The target is aminoglycoside N(6')-acetyltransferase type 1, a bacterial enzyme: MVKLIRKATLEDVPQLVSLAIQMWKSHTVEDLTKIFCEHIRKGKNIIFLAISEEHIVGFAQCGLRFDYVEGTDSSPVGYLEGIFVLEEYKKRGYAKELLGECQNWAKDQGCLEFASDCELDNEDSLKFHLKMGFAEANRIICFTKSLTDLEE

The starting design is an 84-residue minibinder: SPDVTVIQRVDPKGRTYYYLIIDDKDEVYARVTEGGGILVAIGSPEHLLTKATEYPMGEANTREELIKQIVDAAIQYVDELKNQ

Folding the sequences together gives this model.
């Protein structure tokens, strides 16, 4: 069996969006198309594709974060923004290879640390991160307060 | 037949090369030449310039056909190293 991993190009964006919408359900097709085209053109994030028989079966997006990243001591930090593999292609090493390319890219950018995050109730993501050698750094509760409704 | 991961990369000079992992064990590098051959080397991608073995390449009209020929050359290279 042959697995292919490569960098995304603009021609890949339609298929890439069809996968990403399954993971980032609050975004629209239009939003994701714009975001991926921007990343590919400007190179702020890098996107790797997992391909089986000419079809995109997974992707990973990573970039650099210069501001504070929980649990890290360096800047910039390589950051996994998202990783997705189609259900029928899981447990075949695609996610591991995608992550490996993201880490290689971050190392080539001069990073000493690589980080990520997931929702507290996402057990699959937690298990994946630990299996791939990440250490759990912290769990946080986020608070916001609107200022637009203040009277006077 | 072995399990092969093929990773397509670009070197600092903009040339496409392939990093291959065969049966999660043997790691080799490959590049397609302008003359229609496939160079294979071990150790680092820089060895494609200095220590590569060249294999013939047939016609490839699709990426899948190209990748298959690269994989076949890489497997042959590893087999030849093991049969020294």
């Amino acid at each position: 069996m042959v697995k292919l991993i490569r960098k995304a190009t603009l021609e890949d964006v339609p298929q890439l969006v069809s996968l990403a919408i399954q993971m980032w359900k609050s975004h629209t097709v239009e939003d994701l198309t714009k975001i991926f085209c921007e990343h590919i053109r400007k190179g702020k994030n890098i996107i790797f594709l997992a391909i089986s028989e000419e079809h995109i079966v997974g992707f990973a997006q990573c970039g650099l974060r210069f501001d504070y990243v929980e649990g890290t001591d360096s800047s910039p930090v390589g950051y996994l923004e998202g990783i997705f593999v189609l259900e029928e292609y899981k447990k075949r090493g695609y996610a591991k290879e995608l992550l490996g390319e993201c880490q290689n890219w971050a190392k080539d950018q001069g990073c000493l640390e690589f980080a990520s995050d997931c929702e507290l109730d996402n057990e699959d993501s937690l298990k994946f991160h630990l299996k791939m050698g990440f250490a759990e750094a912290n769990r946080i509760i986020c608070f916001t307060k609107s200022l637009t409704d203040l009277e006077e | 037949s072995p399990d092969v991961t093929v990773i397509q990369r670009v070197d600092p000079k903009g040339r496409t090369y392939y990093y291959l992992i065969i049966d999660d064990k043997d790691e080799v590098y490959a590049r397609v030449t302008e003359g229609g051959g496939i160079l294979v080397a071990i150790g680092s991608p820089e060895h494609l310039l200095t220590k590569a073995t060249e294999y013939p390449m047939g016609e490839a009209n699709t990426r899948e056909e190209l990748i298959k020929q690269i994989v076949d050359a890489a497997i042959q290279y590893v087999d030849e190293l093991k049969n020294q």

The site on the target comprises the strand from M1 to R6, strand residue I51, loop residues E53 and E54, and helical residues E97, E101 and N104. The binder's first strand pairs with target M1, K3 and I5 through backbone hydrogen bonds, while its second helix rests against target V2, L4, R6 and E54.

All structures and binding effects here are model predictions, not experimental findings. Each candidate is compared with its parent, the best design so far.

## Candidate 1: R63Y

Does R63Y impair binding to the target? No; predicted binding is left intact. In the binder's second helix, R63 lies against target R6, placing positive charges close together. Tyrosine removes that pairing and touches target L4 as well as R6, yet this brings no clear gain. The starting design remains the parent.

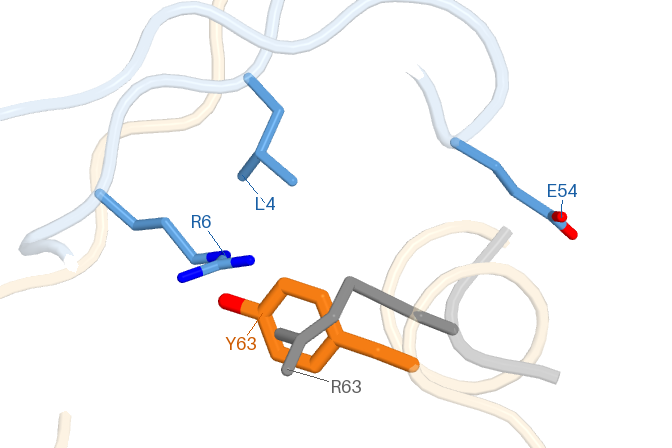
R63Y with target L4, R6 and E54, showing the old side chain in gray, the new one in orange and target residues in blue. Throughout, dashed lines are the polar contacts of just the one model drawn; the text counts only contacts that most of the models share.

## Candidate 2: V6Y

Does V6Y improve complementarity at the interface? No, predicted binding becomes far worse. V6, in the binder's first strand, makes backbone hydrogen bonds with target K3 and I5 and sits against L4. With tyrosine, the binder cannot be placed reliably on the target. The ring may be too large for the space beside the paired strands, and the mutation is dropped.

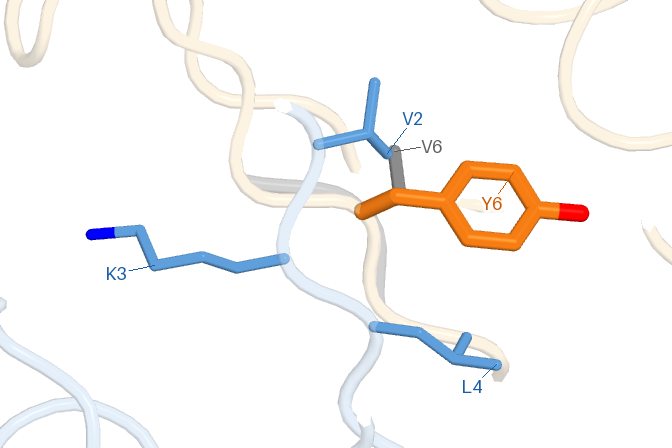
V6Y with target V2, K3 and L4.

## Candidate 3: I7R

Can you tell whether I7R improves or worsens binding? Neither; it looks neutral in the prediction. On the binder's first strand, I7 contacts target I5 and E101. Arginine keeps those contacts, reaches G100 and forms salt bridges with E97 and E101. The cost of ordering and desolvating a long, charged side chain may offset the added attraction. The parent keeps I7.

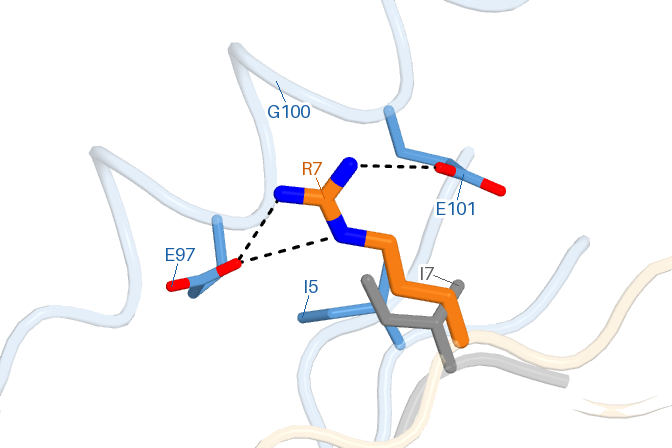
I7R with target I5, E97, G100 and E101.

## Candidate 4: R9N

Does R9N impair binding to the target? Yes, predicted binding is impaired. R9, on the binder's first strand, forms a salt bridge with target E101. The shorter, neutral asparagine makes no lasting contact, and binder E64 now also lies near the like charge of target E53. Losing the bridge is the likely main cost, and R9 stays.

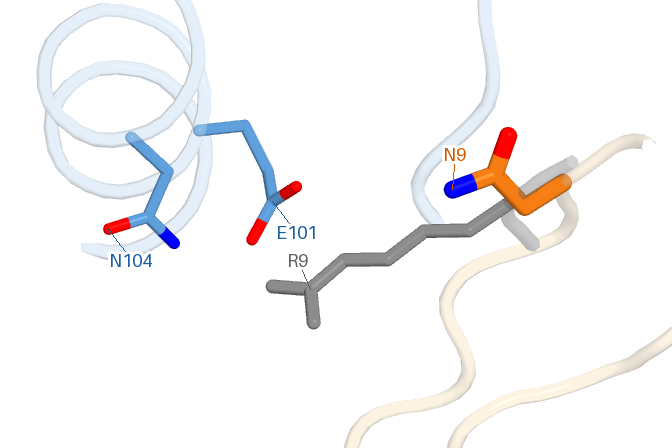
R9N with target E101 and N104.

## Candidate 5: R63E

Does R63E improve complementarity at the interface? Yes, predicted binding improves greatly. Where the binder's arginine sets a positive charge beside target R6, glutamate forms a salt bridge with it and lies against both L4 and R6. Tyrosine touches the same residues without benefit, so the gain probably comes from turning repulsion into attraction. This candidate becomes the parent.

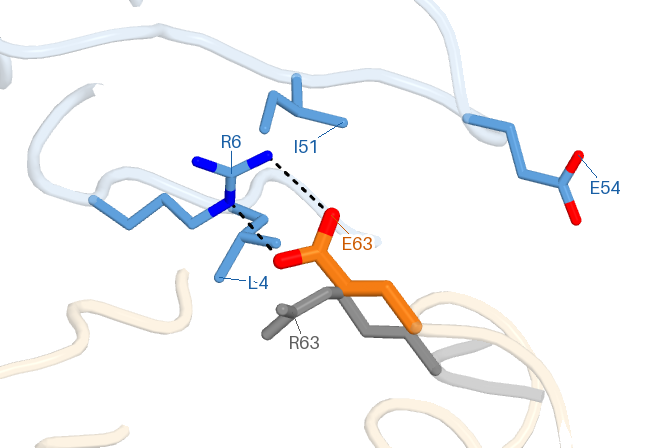
R63E with target L4, R6, I51 and E54.

## Candidate 6: R9Q

Does R9Q improve or worsen binding? It worsens predicted binding. Glutamine on the binder's first strand still reaches target E101, but with a hydrogen bond in place of the salt bridge. Binder E64 again comes close to target E53. Taken with R9N, this suggests that a neutral amide cannot stand in for the positive charge, and R9 is retained.

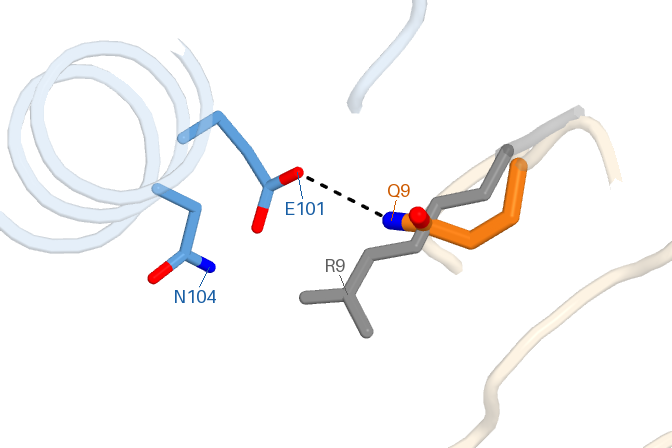
R9Q with target E101 and N104.

## Candidate 7: E63L

Does E63L impair binding to the target? Yes, binding is predicted to weaken. Leucine in the binder's second helix cannot form glutamate's salt bridge with target R6, and it only grazes L4 and R6. A hydrophobic side chain apparently offers too little here to replace the charge pair. The parent keeps E63.

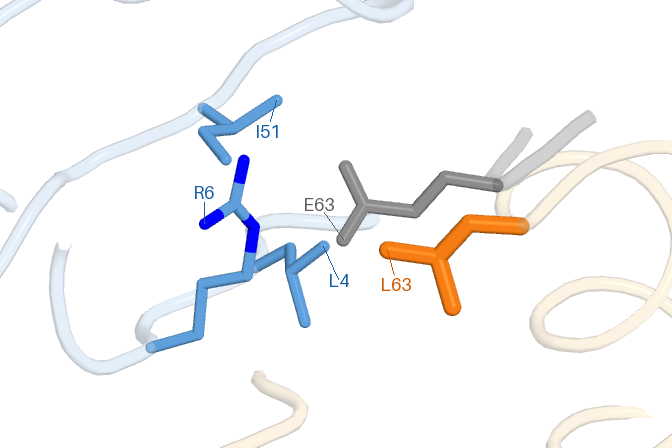
E63L with target L4, R6 and I51.

## Candidate 8: T62S

Does T62S improve complementarity at the interface? No, predicted binding is essentially unchanged. T62, in the loop just before the binder's second helix, only brushes target E54. Serine, smaller by a methyl group, has no persistent contact. So marginal an interaction seems to matter little, and the mutation is not carried forward.

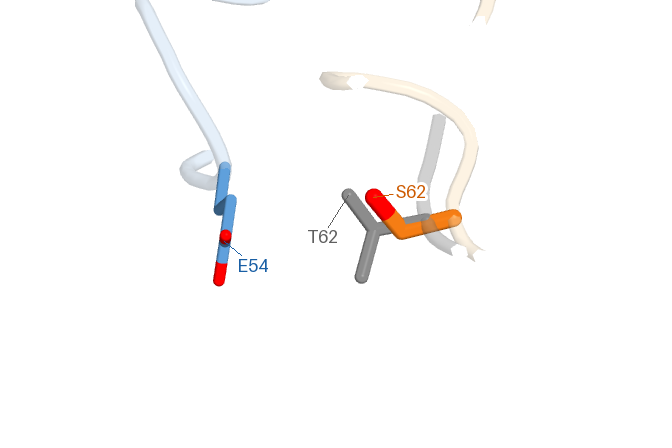
T62S with target E54.

## Candidate 9: D3E

Can you tell whether D3E improves or worsens binding? Neither; the computed effect is neutral. D3, early in the binder's first strand, hydrogen-bonds to the backbone of target M1. The longer glutamate gives up that bond and makes only glancing contact with M1 and K3, which suggests that the bond is dispensable. The parent is unchanged.

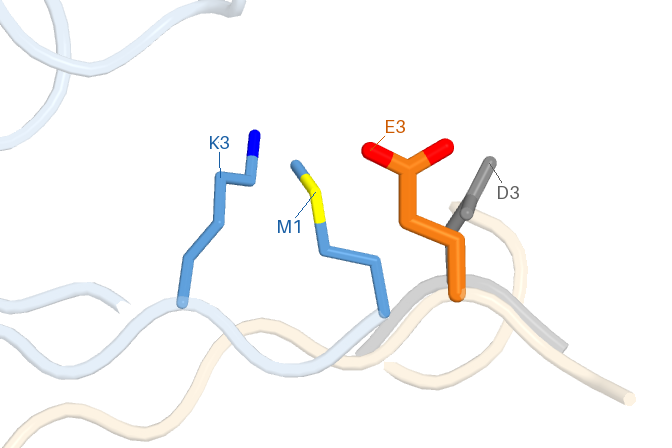
D3E with target M1 and K3.

## Candidate 10: V4W

Does V4W impair binding to the target? Yes, modelled binding is impaired. V4, in the binder's first strand, pairs through its backbone with target M1 and K3. Tryptophan keeps only the pairing with K3, and binder P2 and D3 also lose their hydrogen bonds to M1. The bulky ring seems to pry this end of the paired strands apart. V4 stays.

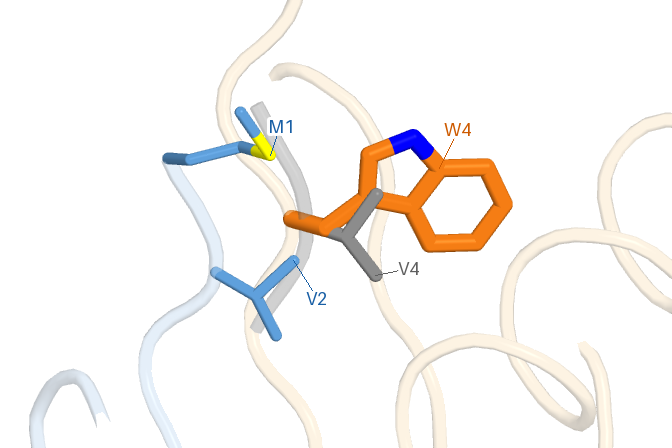
V4W with target M1 and V2.

## Candidate 11: E64Y

Does E64Y improve complementarity at the interface? Yes, predicted binding improves. E64, in the binder's second helix, rests against target E54, which is also negatively charged. Tyrosine lies against both E53 and E54 and hydrogen-bonds to E53. Relief of repulsion and the new contacts may both contribute, though this mutation cannot separate them. The parent is now R63E+E64Y.

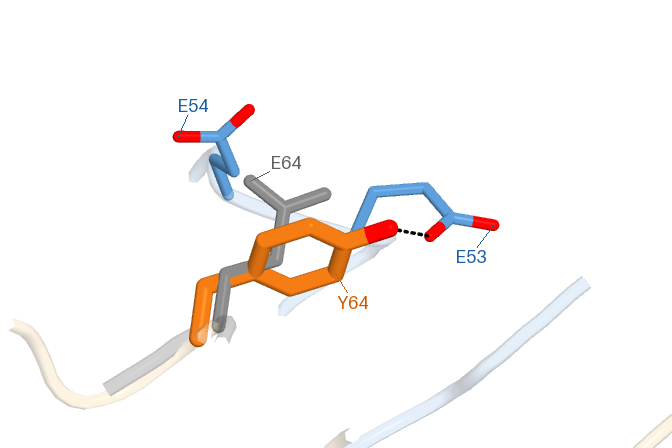
E64Y with target E53 and E54.

## Candidate 12: G35N

Does G35N improve or worsen binding? Neither; it is predicted to be neutral. Position 35 lies in a binder loop, where neither glycine nor asparagine engages the target consistently. The added amide apparently has no partner across the interface, and the parent keeps G35.

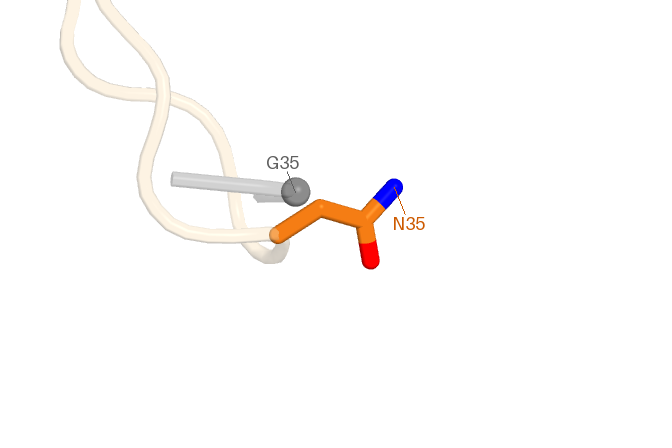
G35N, with no target residue near enough to be drawn.

## Candidate 13: E63L

With Y64 now in place, does E63L impair binding? Yes, predicted binding weakens again. The binder's leucine rests against target R6 this time, but the salt bridge and the packing against L4 are gone. The neighboring tyrosine does not appear to make the charge pair any less necessary, and E63 is retained.

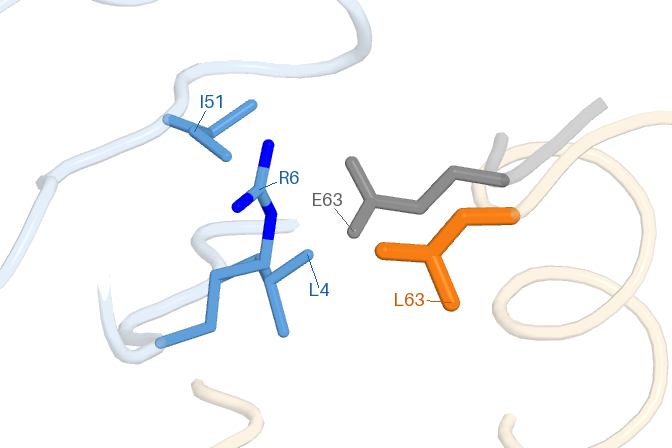
E63L with target L4, R6 and I51.

## Candidate 14: L39E

Does L39E improve complementarity at the interface? No, computed binding stays about the same. In the binder's fourth strand, neither leucine nor glutamate holds a contact with the target. That probably explains why so large a change in chemistry has so little effect. The parent keeps L39.

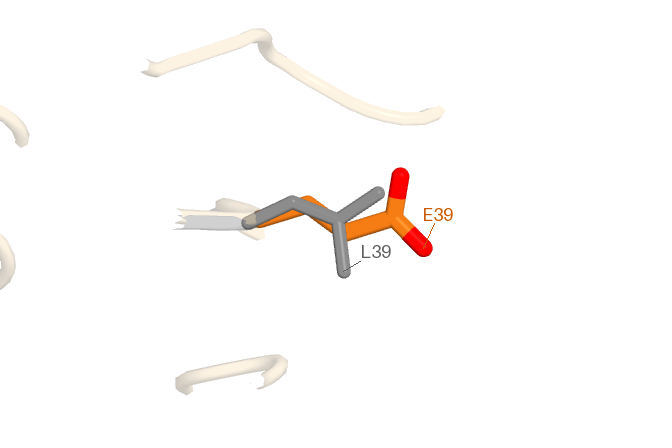
L39E, with no target residue near enough to be drawn.

## Candidate 15: D3E

Can you tell whether D3E improves or worsens binding in the R63E+E64Y parent? Neither; the prediction is again neutral. This time the binder's glutamate trades the hydrogen bond to the backbone of target M1 for packing and a salt bridge with K3. The trade may be even, or the bridge may be weak, since it is absent in candidate 9. D3 stays.

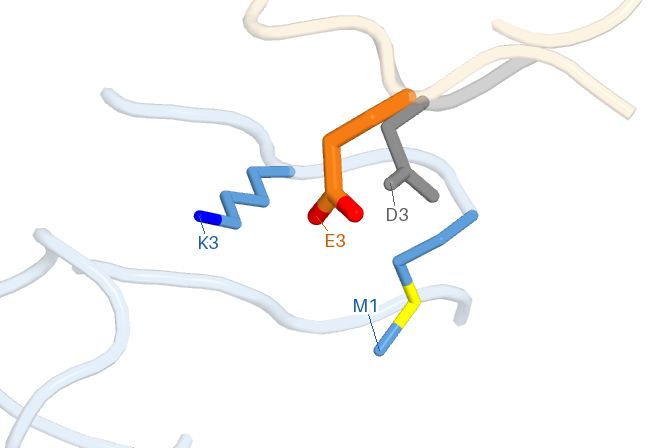
D3E with target M1 and K3.

## Candidate 16: E63D

Does E63D impair binding to the target? Yes, binding is expected to suffer. Aspartate keeps the negative charge on the binder's second helix but is shorter by a methylene group. It loses the salt bridge with target R6 and no longer sits against L4 or R6. The position seems to need reach as well as charge, and the parent keeps E63.

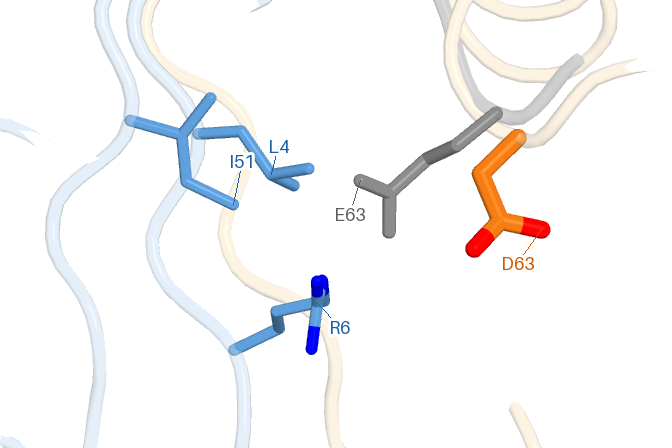
E63D with target L4, R6 and I51.

## Candidate 17: Q8E

Does Q8E improve complementarity at the interface? No, predicted binding is about the same. Q8, in the binder's first strand, pairs through its backbone with target I5 and lies against R6. The similarly shaped glutamate preserves both interactions but forms no salt bridge with R6, which may be why its charge adds nothing evident. The mutation is not kept.

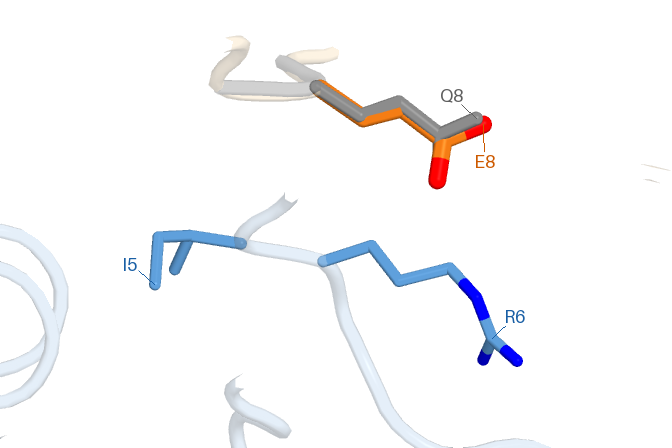
Q8E with target I5 and R6.

## The best design

The best design of the series is candidate 11, which carries R63E+E64Y. It is predicted to bind far better than the starting design, and its interface is modelled with confidence.

Its sequence is: SPDVTVIQRVDPKGRTYYYLIIDDKDEVYARVTEGGGILVAIGSPEHLLTKATEYPMGEANTEYELIKQIVDAAIQYVDELKNQ

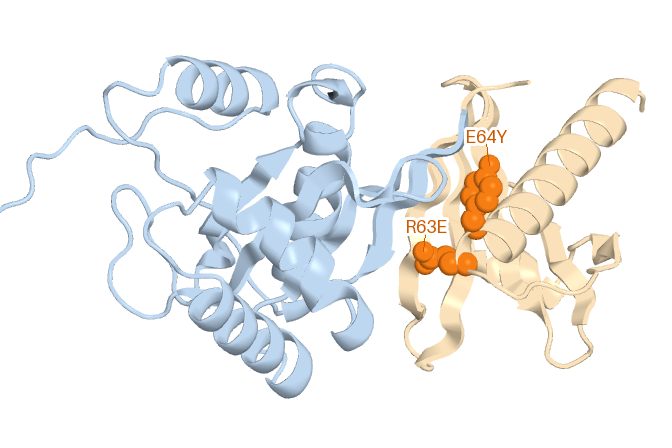
The whole final complex, with the target in pale blue, the binder in pale orange and the side chains changed by R63E+E64Y as orange spheres.

## What this target wants from a binder

The predictions favor a binder strand paired with the target's N-terminal strand, with backbone hydrogen bonds from binder P2, V4, V6 and Q8 to target M1, K3 and I5. Compact, β-branched valine suits binder positions 4 and 6. Large aromatic residues are best avoided there, above all at position 6. Binder T5 and I7 add packing against target E97, I5 and E101, while binder I67 and V71 cover target L4 and V2; of these binder positions, only 7 is varied here.

Around this strand pairing, the predictions favor side chains matched to the local charge. Binder position 63 does best with glutamate, which has both the charge and the length to pair with target R6; arginine, tyrosine, leucine and aspartate all fall short. Position 9 favors arginine opposite target E101 over a neutral amide. Position 64 favors tyrosine, an uncharged hydrogen-bond donor, over another acid beside target E53 and E54.

The mutations tried at binder positions 3, 7, 8, 35, 39 and 62 make little predicted difference, even where they add salt bridges, so a new contact does not guarantee a gain. The predictions favor keeping the paired strands uncrowded, avoiding like charges beside target R6 and E54, and giving target R6 and E101 oppositely charged partners long enough to reach them.